The target is an mRNA interferase from Bacillota.

Target sequence: MTDKEVNIMSEIRRGDIWMVDFGVPEDENDHKLHGIRPVVIVSNDSANRHSTVFHAVPLTSKIHKKTYLPTHIFISSFKAVGLRTNSIAQCEQLCDVKDTDLIEKIGKVSKNQLRQITKGMQIQLGMSTKHNNPIA

Starting minibinder: SNLTPAERADRLAERQELIDYIGGLEYHRGVAKYRKANSGSSDDRALQQAIVELIELNIQIVKDRLAVVEALLA

Predicted starting complex, target first:
């Protein structure tokens, strides 16, 4: 591992909000995530210390009833350090993120917000949501 | 009020956005309850119940933010 990769691993923790570079669109018809976007790190911290690949849930500032999905978690900017506006965590868009795509940590969600995101991921993945304990 | 005109405009837009989103959440809670009541699959009923519970938590979180916004506008 390079010195940069080791530094990033020590800073990347579950619940942190990072700006991520999702890359450039392949063409003008590309609908996948692109550009620099905030995400919440959701991979466990043991994995985070030992991997160059992390798992994350993207955030959007588009808060519209027409785009609701049952896996969406409302994140108040007042309660999440580093967000400028209220956001939706889109748990159905759970994705991998390489350490080289992580740009900057901008904040973190609260423990309660992380519990809600975990429930959204569990719904997406067909898992039981009862009696969950958060993984710090 | 301690808000500048620009801050007040932002809070008014936010207030309307939160109200609209709560309405959407209430609608989708009804949909999930209907799907639960009409499903023959115990796995699907458990899924719809989990969705209802998550919607209810989100409604409360959005209402809590809305109350803060309304206090700022008062």
């Amino acid at each position: 591992m390079t010195d940069k990769e080791v530094n990033i691993m020590s800073e990347i923790r579950r619940g942190d909000i990072w700006m991520v570079d999702f890359g450039v669109p392949e063409d003008e018809n590309d609908h996948k995530l692109h550009g620099i976007r905030p995400v919440v790190i959701v991979s466990n911290d043991s994995a985070n210390r030992h991997s160059t690949v992390f798992h994350a849930v993207p955030l959007t500032s588009k808060i519209h009833k027409k785009t609701y999905l049952p896996t969406h978690i409302f994140i108040s900017s007042f309660k999440a350090v580093g967000l400028r506006t209220n956001s939706i965590a889109q748990c159905e868009q759970l994705c991998d993120v390489k350490d080289t795509d992580l740009i900057e940590k901008i904040g973190k969600v609260s423990k309660n917000q992380l519990r809600q995101i975990t429930k959204g991921m569990q719904i997406q993945l067909g898992m039981s949501t009862k009696h969950n304990n958060p993984i710090a | 009020s301690n808000l500048t005109p620009a801050e007040r405009a932002d809070r008014l837009a936010e207030r309307q956005e939160l109200i609209d989103y709560i309405g959407g959440l209430e609608y989708h809670r009804g949909v999930a309850k209907y799907r639960k009541a009409n499903s023959g699959s115990s796995d699907d009923r458990a899924l719809q119940q989990a969705i209802v519970e998550l919607i209810e938590l989100n409604i409360q979180i959005v209402k809590d933010r809305l109350a803060v916004v309304e206090a700022l506008l008062a």

Every structure here, and every verdict on binding, comes from a computed prediction of the interface rather than a measurement.

Problem. In the binder's first helix, L18 rests on target F74, and Y21 on target I63, H64, F74 and I88. In its second, I51 meets target P70 and I123. How does L18K+Y21W+I51V fare?

Solution. The modelled interface deteriorates sharply, with no reliable pose. A new charge and altered shapes may disrupt hydrophobic packing, but their effects cannot be separated.

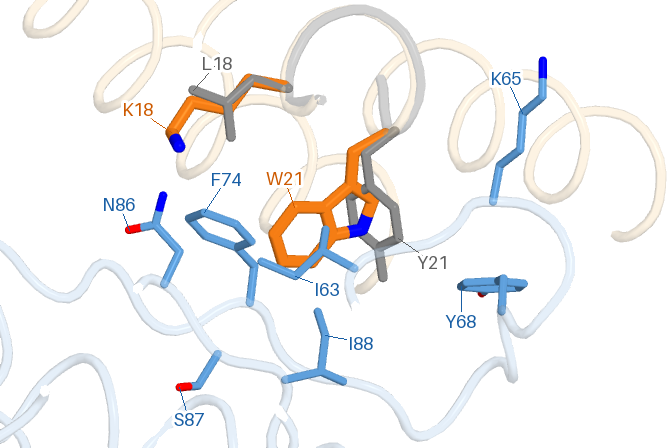
Y21W and L18K, overlaid on the earlier pose near target I63, F74 and I88, with old side chains gray, new ones orange and target residues blue. Throughout, dashed lines are the polar contacts of just the one model drawn; the text follows the consensus of the predictions, so the two can differ.

Problem. Binder L18 contacts target F74, while L54, in the second helix, lies against target I73, K119 and I123. What does L18A+L54Y do?

Solution. The calculation strongly disfavors it and finds no convincing placement. Alanine may leave F74 uncovered, and tyrosine may crowd the leucine's site.

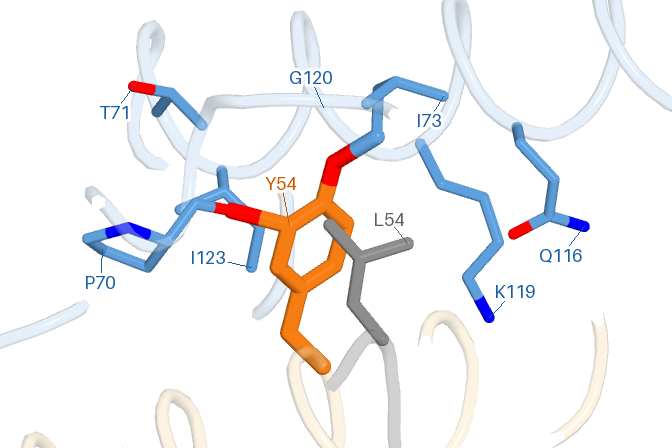
L54Y beside target I73, K119 and I123.

Problem. Binder D20 grazes target K65, A50 meets target I123, and V62 meets target F74. What follows from D20Y+A50M+V62I?

Solution. The modelled interface deteriorates greatly. M50 and I62 keep their partners, while Y20 finds no stable one. Binder L54 gains target Q116, but Y21 loses target H64. These small shifts hardly explain so large a drop.

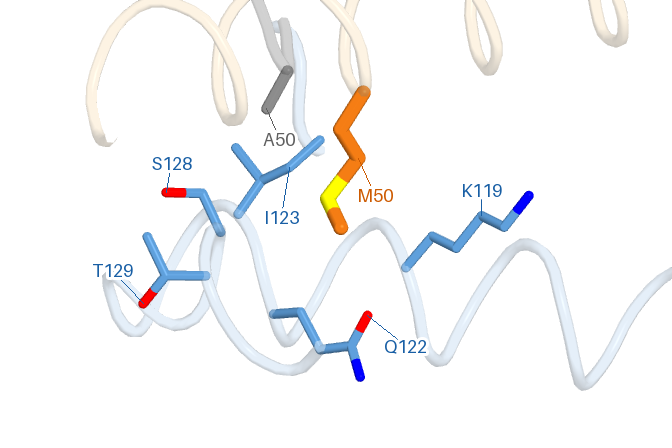
A50M near target K119 and I123.

Problem. Binder L47 only brushes target I123, whereas L18 covers target F74 and L54 meets target I73, K119 and I123. How does L18F+L47I+L54F compare?

Solution. It is heavily disfavored by the calculation, and no dependable pose emerges. All the replacements are hydrophobic, so shape is the likelier problem.

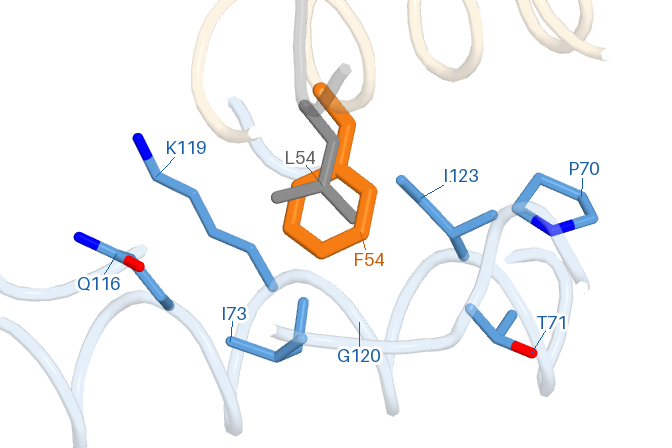
L54F among target I73, K119 and I123.

Problem. Binder E14 hydrogen-bonds to target N86, further along the helix face that brings L18 and Y21 to target F74. What about E14K+L18Y+Y21F?

Solution. The modelled interface deteriorates severely, leaving the binder's position uncertain. Lysine cannot accept hydrogen bonds as glutamate does, and the aromatic replacements may fit poorly around F74.

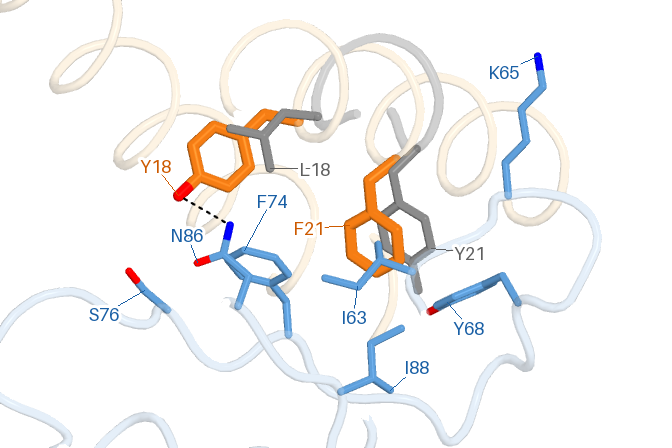
Y21F and L18Y near target I63, F74 and N86.

Problem. Along the binder's first helix, E14 bonds to target N86, Y21 spans target I63, H64, F74 and I88, and H28 meets target Y68. What does E14T+Y21T+H28M bring?

Solution. The variant is strongly disfavored, with no trustworthy pose. Threonine is short and suits helices poorly, and it probably cannot replace tyrosine's broad surface.

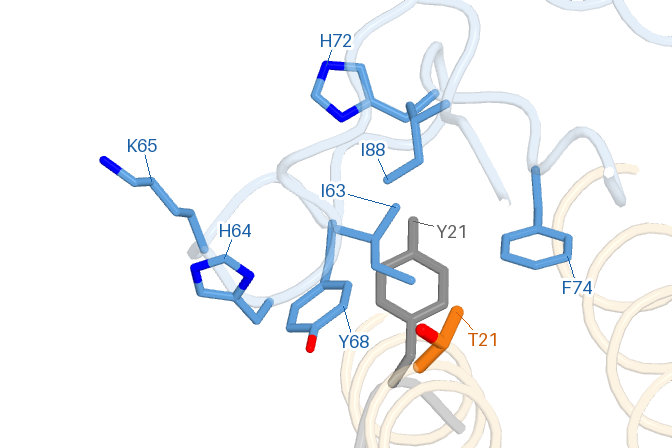
Y21T near target I63, H64, F74 and I88.

Problem. In the binder's second helix, A50 touches target I123 and I55 touches target Y68. How does A50I+I55F fare?

Solution. The modelled interface deteriorates. I50 keeps I123, and F55 reaches target Y68, L69 and P70. Binder R65 gains target S76, but I51 loses I123. The added bulk may displace existing packing.

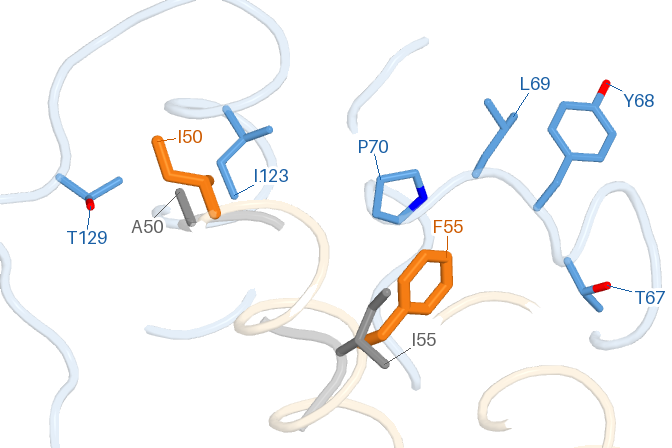
I55F and A50I near target Y68, L69, P70 and I123.

Problem. Binder L18 rests on target F74, G24 skims target K65, and R65 skims target S76, F78 and N86. What happens with L18F+G24K+R65E?

Solution. The calculation disfavors it. The binder shifts, with F18 on target F74 and S76, K24 on target Y68, and E65 on target K79. Binder E17 leaves target I63 and takes over E14's bond to N86, while Y21 loses target H64. Gains at target K119 and F78 apparently fail to compensate.

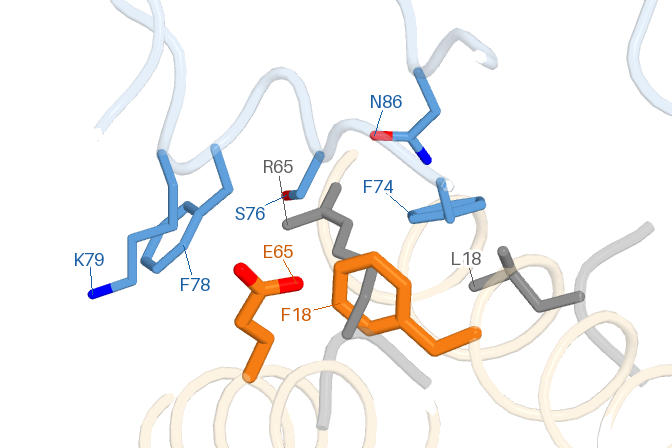
L18F and R65E near target F74, S76 and K79.

Problem. Midway along the binder's second helix, L57 hardly reaches target K119, and N58 hydrogen-bonds to the backbone of target F74. What does L57E+N58Q do?

Solution. The modelled interface improves, and this variant becomes the running best. E57 forms salt bridges with target R115 and K119 and a hydrogen bond to target Q116. Q58 keeps the backbone bond, meets target I73 and also bonds to Q116. Binder Y21 and I61 lose F74, and A50 loses target I123. Matching an acid to a basic patch plausibly outweighs these losses, though either substitution could contribute.

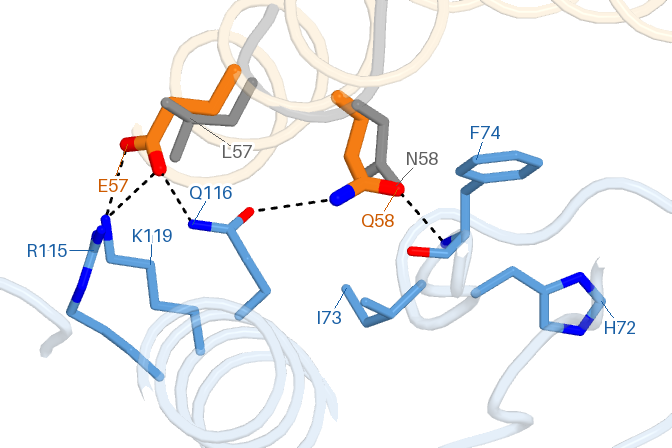
N58Q and L57E near target F74, R115, Q116 and K119.

Problem. Binder E57 now pairs with target R115 and K119, Q58 bonds to target F74's backbone, and both bond to target Q116. How does E57L+Q58L compare?

Solution. The modelled interface deteriorates drastically, and no pose is credible. Leucine side chains form neither salt bridges nor hydrogen bonds. This variant differs from the starting design only at 58, which suggests that the polar side chain there helps position the binder.

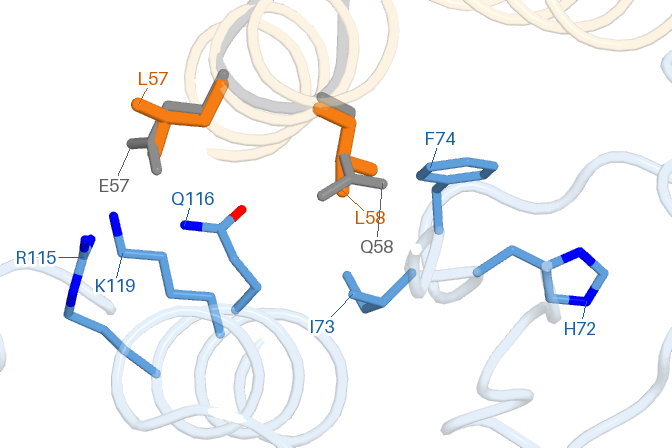
Q58L and E57L, overlaid on the earlier pose near target F74, R115, Q116 and K119.

Problem. Binder L18 contacts target F74, L54 contacts target I73, K119 and I123, and I61 contacts target Q116. What comes of L18N+L54Y+I61V?

Solution. The calculation disfavors it by a wide margin and cannot place the binder reliably. Asparagine is probably a poor partner for F74's ring, and tyrosine may again crowd position 54.

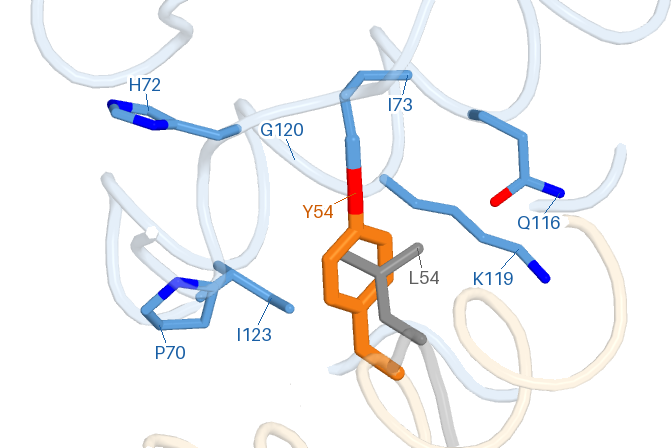
L54Y near target I73, Q116, K119 and I123.

Problem. Binder Q58 touches target I73 and bonds to target F74 and Q116. Further along, R65 grazes target S76 and F78, and V68 has no lasting partner. How does Q58N+R65A+V68I fare?

Solution. It is favored by the calculation and becomes the running best, carrying E57 forward. N58 keeps only the backbone bond, A65 settles against F74 and F78, and I68 reaches F78. Binder Y21 adds target K65 and regains F74, while L54 gains Q116 and I61 loses it. Replacing a long, charged side chain may let the helix nestle against these rings, although no substitution is isolated.

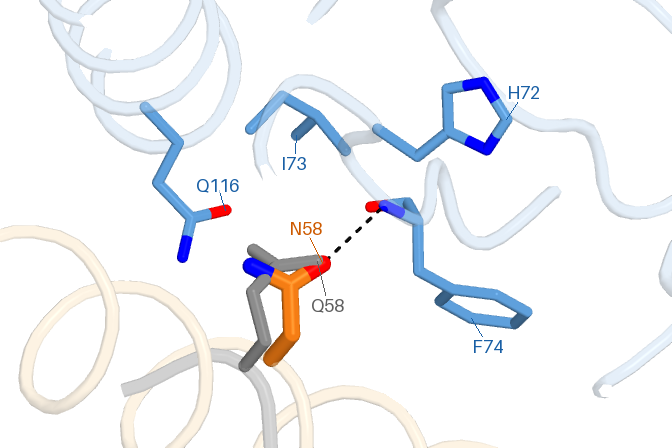
Q58N beside target I73, F74 and Q116.

Problem. Binder L54 sits against target I73, Q116 and K119, and E57 pairs with target R115 and K119 while bonding to Q116. What does L54F+E57Q do?

Solution. The modelled interface deteriorates markedly. F54 additionally touches target P70, G120 and I123, and Q57 hydrogen-bonds to Q116 and K119, but the salt bridges disappear. Binder N58 loses its backbone bond, and Y21 loses target H64 and K65. The ring may wedge the helix away, while the neutral amide sacrifices charge pairing.

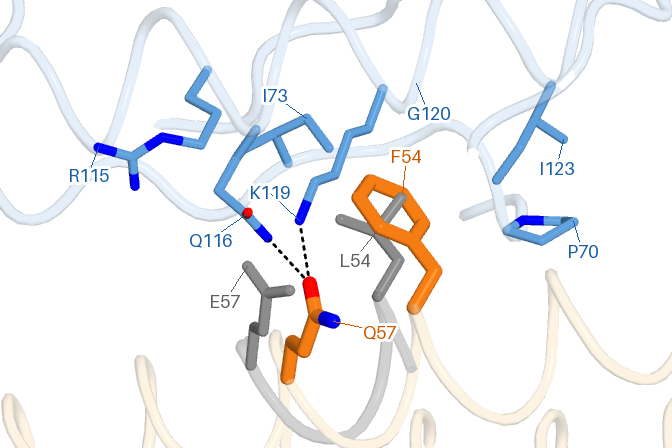
L54F and E57Q near target I73, R115, Q116 and K119.

Problem. Binder G24 lightly touches target K65, H28 meets target Y68, and A65 meets target F74 and F78. What about G24Q+H28I+A65W?

Solution. The calculation strongly disfavors it. Q24 and I28 contact Y68, and W65 keeps both phenylalanines. Binder Y21 trades target H64 and K65 for Y68, which L25 loses. Larger side chains may push the first helix out of place.

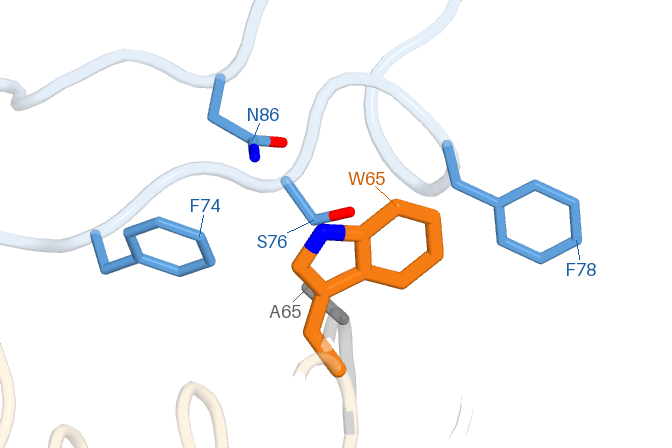
A65W near target F74 and F78.

Problem. Binder E14 bonds to target N86, E17 lies on target I63, and I68 lies on target F78. How does E14T+E17V+I68Y compare?

Solution. A large deterioration of the modelled interface follows. V17 and Y68 keep their partners, but T14 scarcely reaches N86. Binder Y21 loses target H64 and K65, and L72 loses F78. The lost hydrogen bond and two new beta-branched residues may unsettle the first helix.

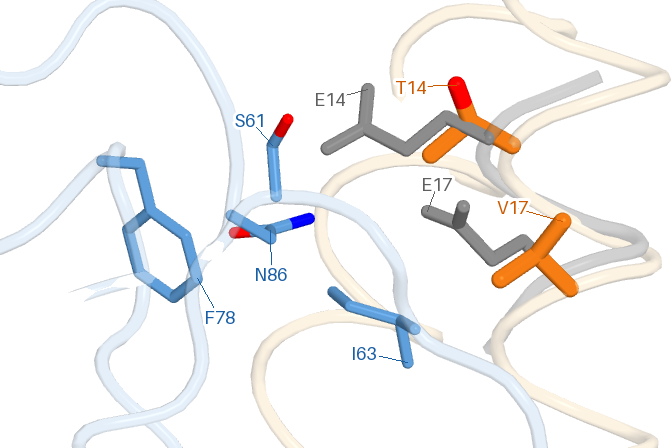
E17V and E14T near target I63 and N86.

Problem. Binder E14 bonds to target N86, D20 brushes target K65, and E57 engages target R115, Q116 and K119. What follows from E14K+D20K+E57K?

Solution. The variant is heavily disfavored by the calculation. K14 has no stable partner, K20 just grazes target H64, and K57 merely touches Q116. Binder Y21 loses H64 and K65, and L72 loses target F78. Repulsion from these basic target residues is a likely contributor.

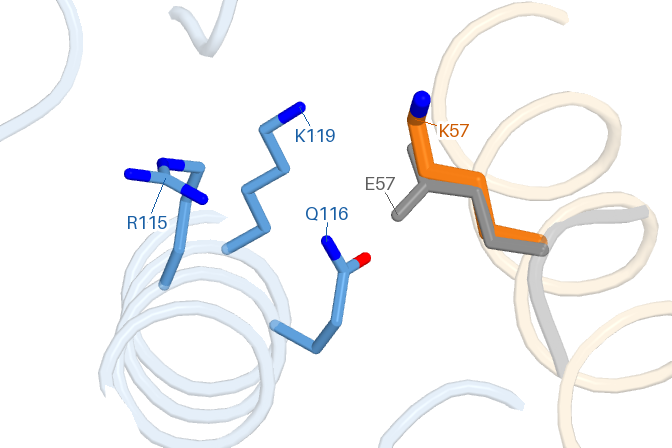
E57K beside target R115, Q116 and K119.

The overall best is the starting design with L57E+R65A+V68I, its N58 restored. Its modelled interface is greatly improved over the start and is predicted with confidence.

Final sequence: SNLTPAERADRLAERQELIDYIGGLEYHRGVAKYRKANSGSSDDRALQQAIVELIEENIQIVKDALAIVEALLA

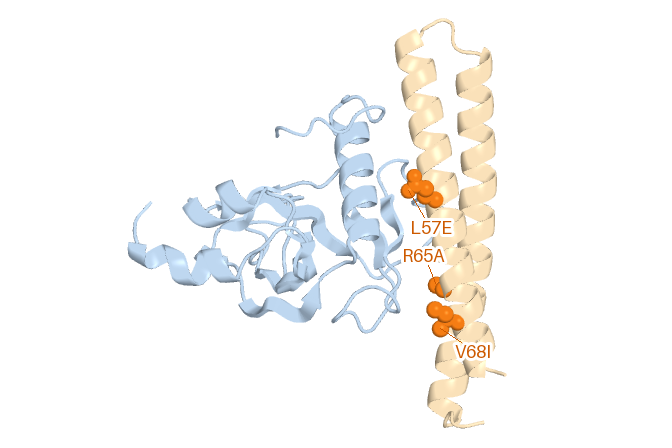
The final complex, with the target pale blue, the binder pale orange and side chains differing from the start as orange spheres.

The predictions favor a close hydrophobic fit around target F74, supplied by binder L18, Y21, I61 and V62, and extended to target F78 by a small residue at 65 and an aliphatic one at 68. Binder L25, H28 and I55 cover target Y68, A50 and I51 meet target I123, and L54 fits against target I73. Among polar groups, they favor an acid at binder 57 for target R115 and K119, an amide at 58 for F74's backbone, and glutamate at 14 for target N86.

They argue against aromatic rings at binder 54, replacing L18 or Y21, a hydrophobic residue at 58, and lysine facing the basic patch. Most of these warnings rest on combined substitutions, so individual blame remains uncertain.